# An antibody Fv against ribosomal protein uS8

The surface this Fv covers on small ribosomal subunit protein uS8 from Nanoarchaeum equitans is a patch of loops bordered by helices and strands. Aromatic and aliphatic side chains lie there among glutamates, arginines and lysines. All structures and binding effects below come from computation, not experiment.

Target: MARDIVADFLSHLTNVRRKGEDKTAFFPVSNLIIKLVEIMKREGYIKNYRLVDSSRGKIIEIELSEYFNEANAIKPRFPVEYSELEKYEKRYLPALNFGRLILSTSKGLITNREAKEQKIGGVLIAYVY

Starting Fv: VH: EVQLVQSGAEVKKPGESLKISCKGSGYTSTDDYIGWVRQMPGKGLEWMGIINVYSGGTRYSPSFQGQVTISADKSISTAYLQWSSLKASDTAMYYCAREERIGGVGGGLFYWGQGTLVTVSS VL: QSVLTQPPSVSGAPGQRVTISCTGSSSNIGRRLVIHWYQQLPGTAPKLLIYGNNQRPSGVPDRFSGSKSGTSASLAITGLQSEDEADYYCQSFDIKLGLSVFGGGTKLTVL

Folding the sequences together gives this model.
Amino acid sequence: MARDIVADFLSHLTNVRRKGEDKTAFFPVSNLIIKLVEIMKREGYIKNYRLVDSSRGKIIEIELSEYFNEANAIKPRFPVEYSELEKYEKRYLPALNFGRLILSTSKGLITNREAKEQKIGGVLIAYVY
Amino acid sequence: EVQLVQSGAEVKKPGESLKISCKGSGYTSTDDYIGWVRQMPGKGLEWMGIINVYSGGTRYSPSFQGQVTISADKSISTAYLQWSSLKASDTAMYYCAREERIGGVGGGLFYWGQGTLVTVSS
Amino acid sequence: QSVLTQPPSVSGAPGQRVTISCTGSSSNIGRRLVIHWYQQLPGTAPKLLIYGNNQRPSGVPDRFSGSKSGTSASLAITGLQSEDEADYYCQSFDIKLGLSVFGGGTKLTVL
């Protein structure tokens, strides 16, 4: 597989935070990136975003919240049952009740907390904390 | 109103077992994280561990791993802290506290029980 | 010994401003992890005073404030009152240890 722009995007946000910066822009943008940004904003990791037109296509401008530390894509993408979520929380998240897994489900992208509430599984996409 | 009510004070001898409780009310059970904190006489606060009351998942501080057992009964929204064999050095105040995440803020202890004093002496 | 270092004591006269420091490392305060502060009045359970570095829960006066810079955090109390005499603790998550940690505590004396 050539380039994974979702993995590149999440690594970019993490690098921006490691430099101590809060604002950045990224290109190219996909619908999955937009959905991830909406979840991260809802969960308090992204303060604001906007889409901006350019000669090369749309650019996403991001303002990270002060609570964002790290995000990465989870690879390879594989389905997990609702009952297996705790195993992956321990693997990817630094502590109990800290951070979020993001899953793709038949109902769209949801967090591990929402997946437990709805008792549904899905495909692990990313983590953030 | 969120409330955490702990079981009463205990006076025990070394070698005895003990299980103290922390009953929660006034919140939804799906994100029910209860931490336990020790405060030895005249000393500061020490993090012992945390449990998700709903799932039973636990995490312990290394200093307390294997020294105590944290458990829960989700049907009555109650967390427990338990010793199989008490030592005099277990004499302390034990607090339970509810960990909450607000927006992107990591786990703070927003609600505290009143404490359970455990005294272990001959 | 605590991973987060606080001075053992601080004092001030009524009406003055005092600050309480909490010094950690790159694995806790320095990783953009949040700091919480707790007040423990004599003979009582601790209560949350500041969460998420600088946010006040409902009922906490605005003369209490928190800040964070680098590997250090600070709790500031202005307009010091006799009722502020208590022990104060900082708390953070530590990524390397994989758990939450408290500072050693600071006794505030109001002169």

H: and L: mark heavy- and light-chain residues, and unprefixed residues belong to the target. Numbering is sequential along each chain. Each mutant is compared with the parent, the best design so far.

## Mutant 1

With H:Ile102Lys, L:Asn28Lys, L:Leu33Lys and L:Ile95Phe, predicted binding is reduced. Neither the starting Fv nor this mutant can be placed reliably on the target, so contacts offer no explanation. The parent stays.

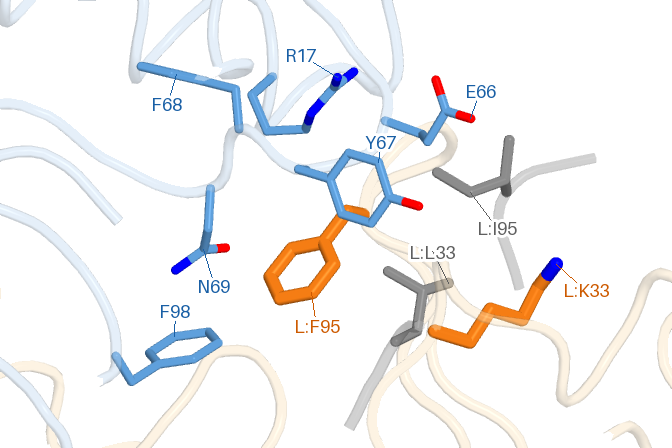
L:Ile95Phe and L:Leu33Lys near Arg17, Tyr67 and Phe98, with the parent overlaid on the new pose (old side chains gray, new orange, target blue). Only one of the repeated predictions is pictured each time, with dashes for its possible hydrogen bonds; some don't hold up in repeat predictions, and the text doesn't count them.

## Mutant 2

H:Tyr33Ile, H:Gly57Asp, L:Leu33Asp and L:Phe93Ala together weaken predicted binding and are dropped. Losing aromatic and aliphatic surface may matter, but the pose remains uncertain and no substitution can be singled out.

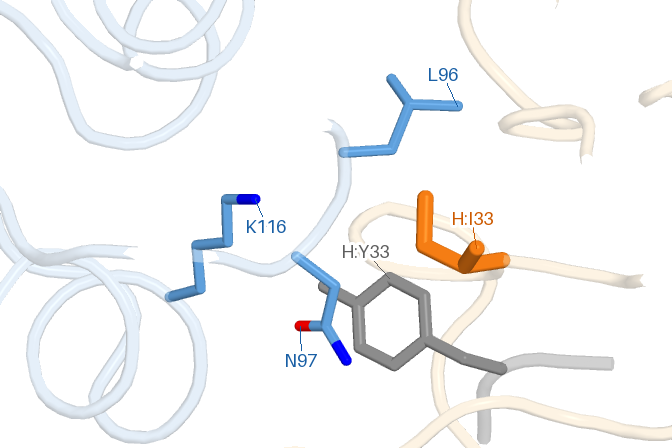
H:Tyr33Ile with Leu96, Asn97 and Lys116.

## Mutant 3

Combining H:Ile50Met, H:Arg101Asn, H:Gly104Asn and L:Gly52Tyr reduces predicted binding. There is still no trustworthy interface to interpret, and the starting Fv remains the parent.

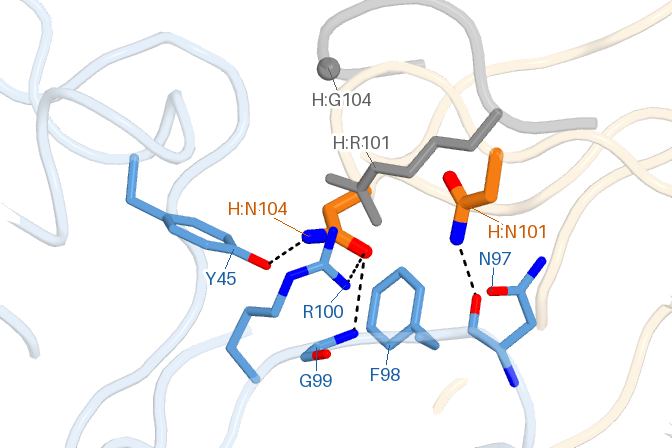
H:Gly104Asn and H:Arg101Asn near Tyr45, Asn97 and Arg100, with the parent overlaid on the new pose.

## Mutant 4

H:Arg101Tyr leaves predicted binding unchanged. Trading a positive charge for an aromatic ring in CDR-H3 does not settle the pose, and the substitution is not kept.

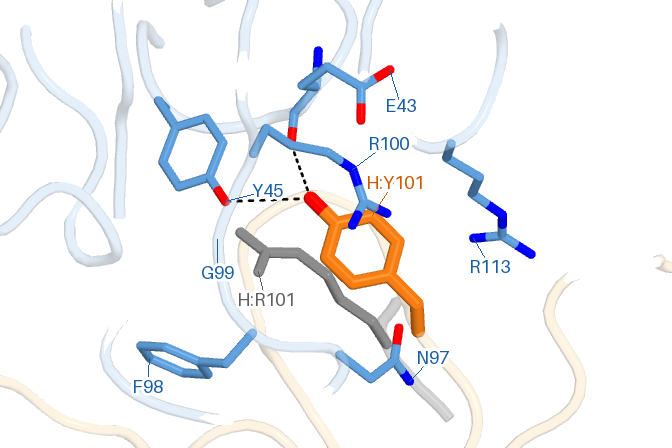
H:Arg101Tyr with Asn97, Arg100 and Arg113.

## Mutant 5

With H:Gly57Asp, H:Glu99Ile, H:Val105Pro and L:Arg31Lys, predicted binding is essentially unchanged. A pose does emerge: H:Pro105 rests against Tyr67 and Phe98, while H:Ile99 grazes Asn97 and L:Lys31 grazes Asn69. H:Asp57 lies against Glu86 and near Glu89, where repulsion may offset the new packing. The set is not carried forward.

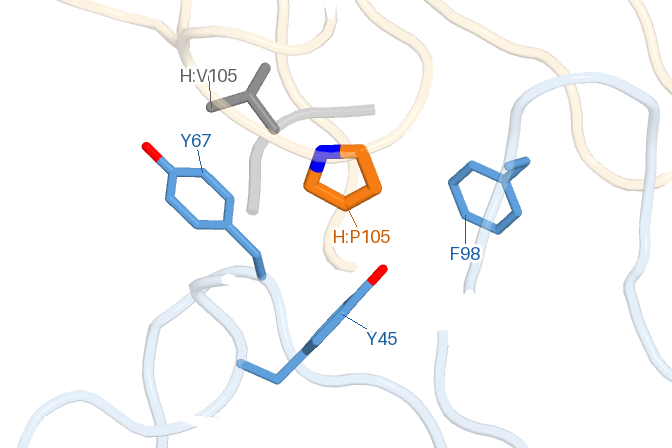
H:Val105Pro with Tyr45, Tyr67 and Phe98.

## Mutant 6

H:Ile50Tyr makes no appreciable difference to predicted binding. The Fv's placement is unresolved with either residue at this CDR-H2 position, and the parent stays.

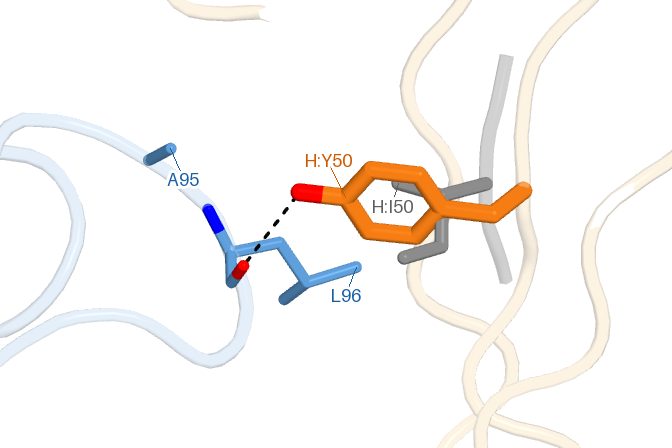
H:Ile50Tyr with Ala95 and Leu96.

## Mutant 7

H:Gly106His improves predicted binding. Where the parent has no dependable pose, the mutant sets this CDR-H3 histidine against Phe98. The ring offers a packing surface that glycine lacks, and replacing a glycine may also restrain this flexible loop. This becomes the parent.

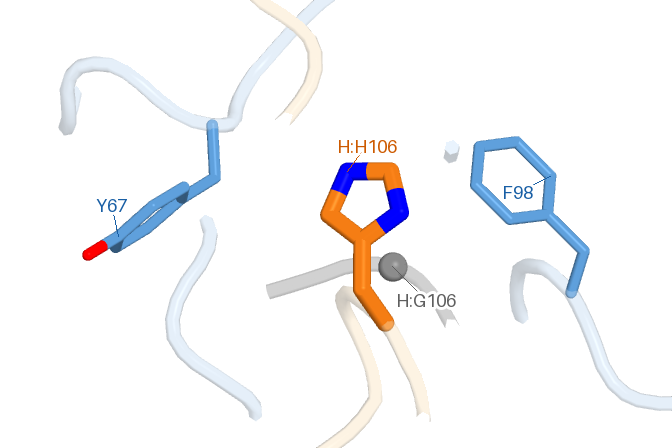
H:Gly106His with Tyr67 and Phe98.

## Mutant 8

Adding H:Gly57Asp, H:Ile102Tyr, H:Gly107Leu and L:Gln55Lys makes predicted binding much stronger. In CDR-H3, H:Tyr102 lies against Glu43 and Gly44, where isoleucine only brushes Glu43. H:Leu107 reaches Tyr67, and L:Lys55 in CDR-L2 forms a salt bridge with Glu66; neither position has a lasting contact in the parent. H:Asp57 sits more closely against Leu96 than glycine does, but brings its negative charge near Glu86.

Elsewhere, H:Asp31 pairs with Arg113, H:Thr30 hydrogen-bonds to Glu117, and L:Arg31 gains a backbone hydrogen bond to Asn69. Packing is lost between H:Arg101 and Arg100, and between H:His106 and Phe98. Added nonpolar contact and complementary charge plausibly explain the gain, though no single substitution can be credited. All four enter the parent.

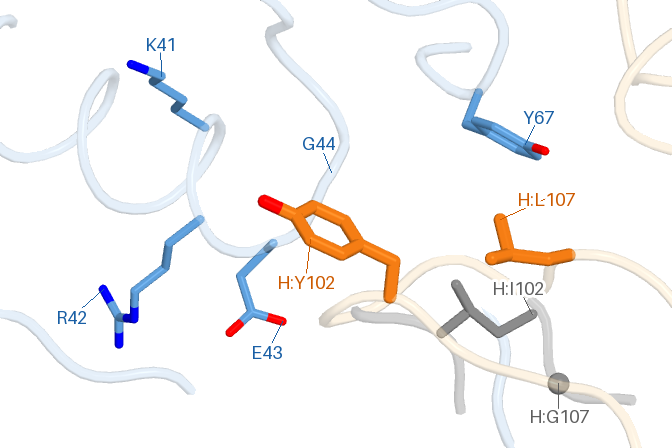
H:Ile102Tyr and H:Gly107Leu with Glu43, Gly44 and Tyr67.

## Mutant 9

After H:His106Ile, predicted binding is about the same. The parent's histidine lies against Asn97 and hydrogen-bonds to its backbone, whereas isoleucine only skims Tyr67, Asn97 and Phe98. H:Tyr33 and H:Ile50 also lose their packing with Leu96, but H:Asp57 is no longer close to Glu86, which may compensate. Histidine stays, although its hydrogen bond appears dispensable.

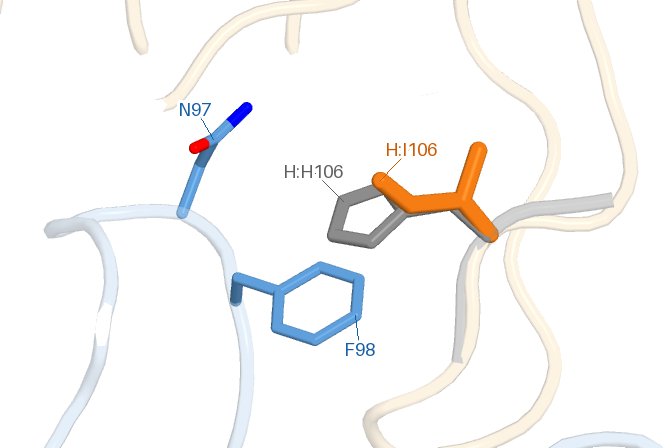
H:His106Ile with Asn97 and Phe98.

## Mutant 10

H:Gly104Trp greatly reduces predicted binding. In the parent, this glycine's backbone hydrogen-bonds to Glu43, including its main chain, and to Tyr45. With tryptophan, the Fv no longer has a reliable pose. Such a close backbone approach probably leaves no room for an indole, and glycine is retained.

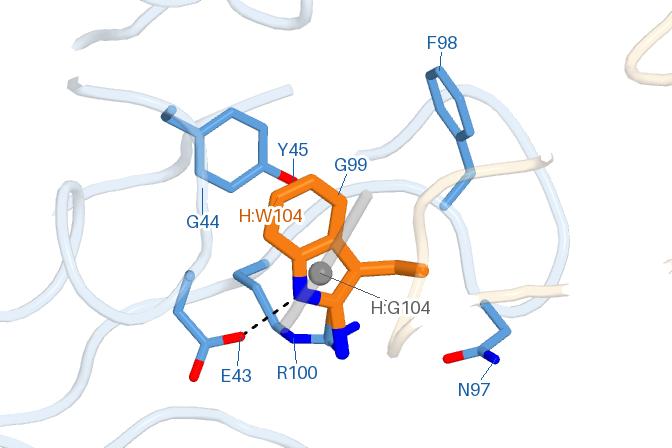
H:Gly104Trp with Glu43, Gly44 and Tyr45.

## Mutant 11

H:Ile50Leu gives slightly stronger predicted binding. Isoleucine packs against Leu96, while leucine makes only glancing contact with Leu96 and Asn97, so the local contacts do not explain the gain. H:His106 does recover its contact with Phe98, suggesting a small shift in how the loops sit. The mutant becomes the parent.

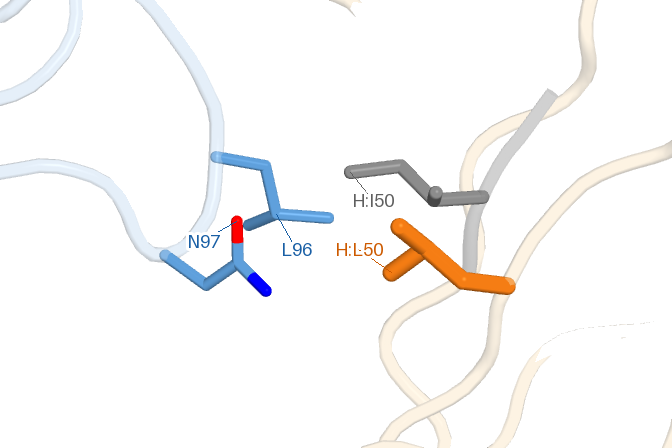
H:Ile50Leu with Leu96 and Asn97.

## Mutant 12

With H:Val105Thr, predicted binding is much weaker. Both side chains nestle against Gly44, Tyr45 and Tyr67, but threonine replaces a methyl with a hydroxyl, which is probably costly to bury there without a partner.

The H:His106 contact with Phe98 and the L:Arg31 hydrogen bond to Asn69 also disappear. New hydrogen bonds from H:Thr30 to Arg113 and from H:Tyr33 to the Leu96 backbone do not make up the difference, nor does closer packing of H:Leu50 with Asn97. Valine stays.

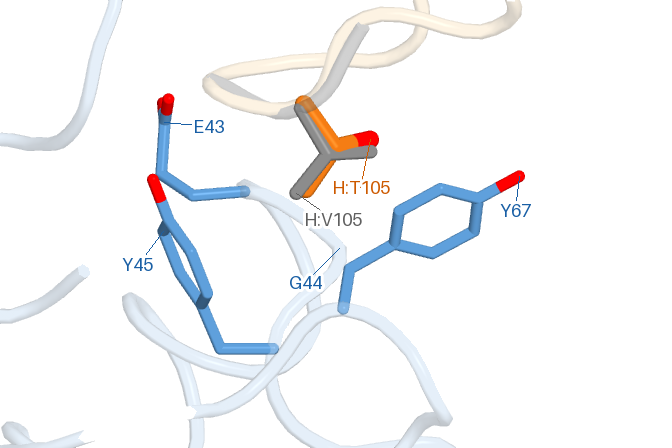
H:Val105Thr with Gly44, Tyr45 and Tyr67.

## Mutant 13

L:Arg32Asp reduces predicted binding. The CDR-L1 arginine lies along Arg17 and Gly20; aspartate keeps the Arg17 contact and adds a salt bridge to it, but no longer reaches Gly20. Across the interface, H:Arg101 gains contact with Asn97, while H:Asp31 loses its salt bridge with Arg100. The losses apparently outweigh the new charge pair, and arginine is kept.

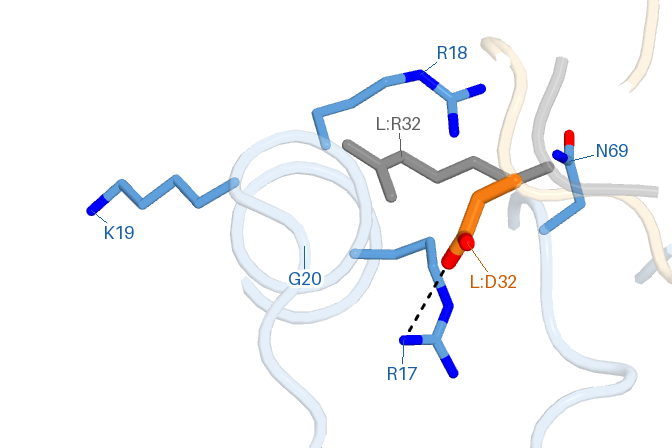
L:Arg32Asp with Arg17, Lys19 and Gly20.

## Mutant 14

H:Leu107Tyr sharply weakens predicted binding. Leucine sits against Tyr67, whereas tyrosine instead meets Asn97 and hydrogen-bonds to Arg100. The larger ring seems to displace CDR-H3: H:Tyr102 leaves Gly44, H:Gly103 loses its backbone hydrogen bond to Arg100, and H:Gly104 loses its main-chain pairing with Glu43.

H:Tyr33 gains a hydrogen bond to the Leu96 backbone, and H:Asp57 pairs with Lys116 while approaching the like-charged Glu89. The parent keeps leucine.

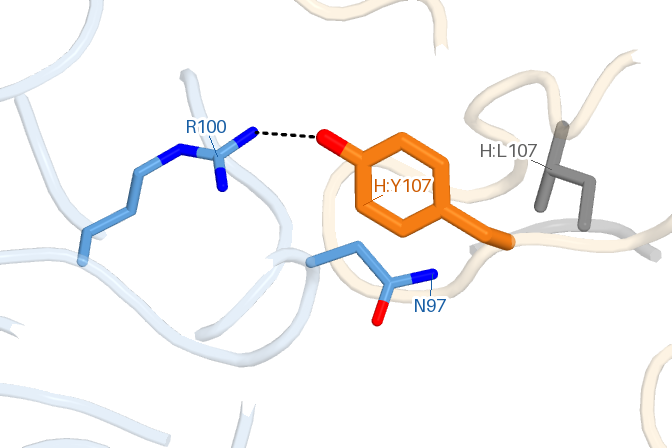
H:Leu107Tyr near Asn97 and Arg100, with the parent overlaid on the new pose.

## Mutant 15

H:Gly104Tyr leaves predicted binding greatly reduced and is not kept. The glycine's backbone bonds to Glu43 and Tyr45 give way to an uncertain pose, as with tryptophan. The site may lack space for a ring, or the loop may need a conformation that glycine adopts most easily.

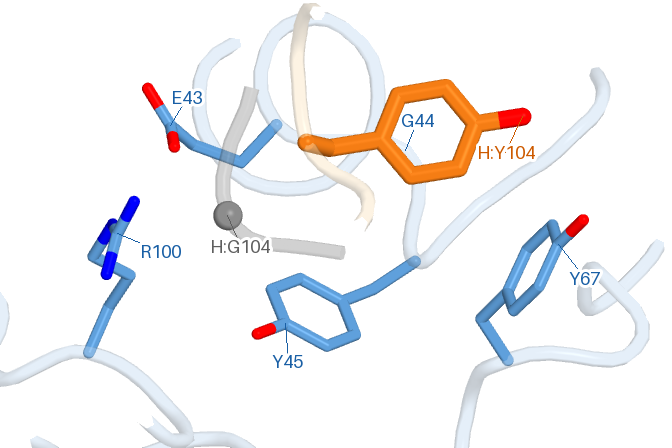
H:Gly104Tyr with Glu43, Gly44 and Tyr45.

## What the predictions favor

The best design is mutant 11, with predicted binding much stronger than the start and a confidently modelled interface. It carries H:Ile50Leu, H:Gly57Asp, H:Ile102Tyr, H:Gly106His, H:Gly107Leu and L:Gln55Lys.

Final Fv: VH: EVQLVQSGAEVKKPGESLKISCKGSGYTSTDDYIGWVRQMPGKGLEWMGLINVYSGDTRYSPSFQGQVTISADKSISTAYLQWSSLKASDTAMYYCAREERYGGVHLGLFYWGQGTLVTVSS VL: QSVLTQPPSVSGAPGQRVTISCTGSSSNIGRRLVIHWYQQLPGTAPKLLIYGNNKRPSGVPDRFSGSKSGTSASLAITGLQSEDEADYYCQSFDIKLGLSVFGGGTKLTVL

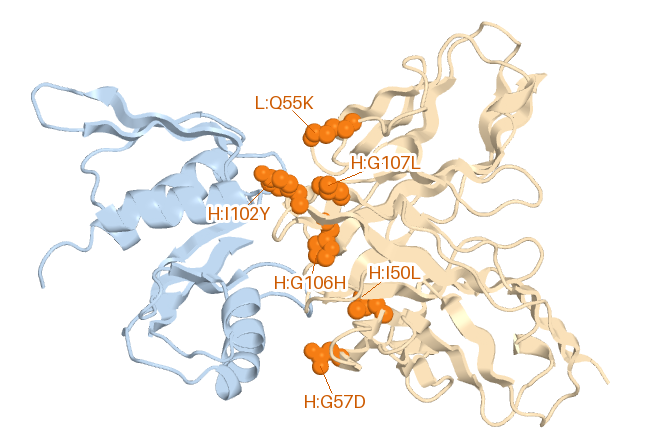
The final complex, with the target pale blue, the Fv pale orange and side chains that differ from the start as orange spheres.

The predictions favor a CDR-H3 that brings its backbone close to the target and follows it with moderately sized nonpolar side chains. H:Gly103 and H:Gly104 supply backbone hydrogen bonds to Arg100, Glu43 and Tyr45. H:Val105 fits against Tyr45 and Tyr67, and H:Leu107 also covers Tyr67. At H:106, histidine does better than glycine and meets Asn97 and Phe98, though isoleucine is tolerated. H:Tyr102 covers Gly44, but its separate contribution is unknown.

Around this loop, the model places aromatic and aliphatic groups (H:Tyr33, L:Phe93 and L:Ile95) on the stretch from Pro94 to Phe98, with leucine slightly preferred to isoleucine at H:50. Complementary charges complete the interface: H:Asp31 with Arg100 and Arg113, L:Arg31 with Glu70, and L:Lys55 with Glu66.

The predictions disfavor bulky aromatics at H:104, polar threonine at H:105, tyrosine at H:107 and aspartate at L:32. On this surface, a new hydrogen bond or salt bridge is not expected to help if it costs the fit already in place.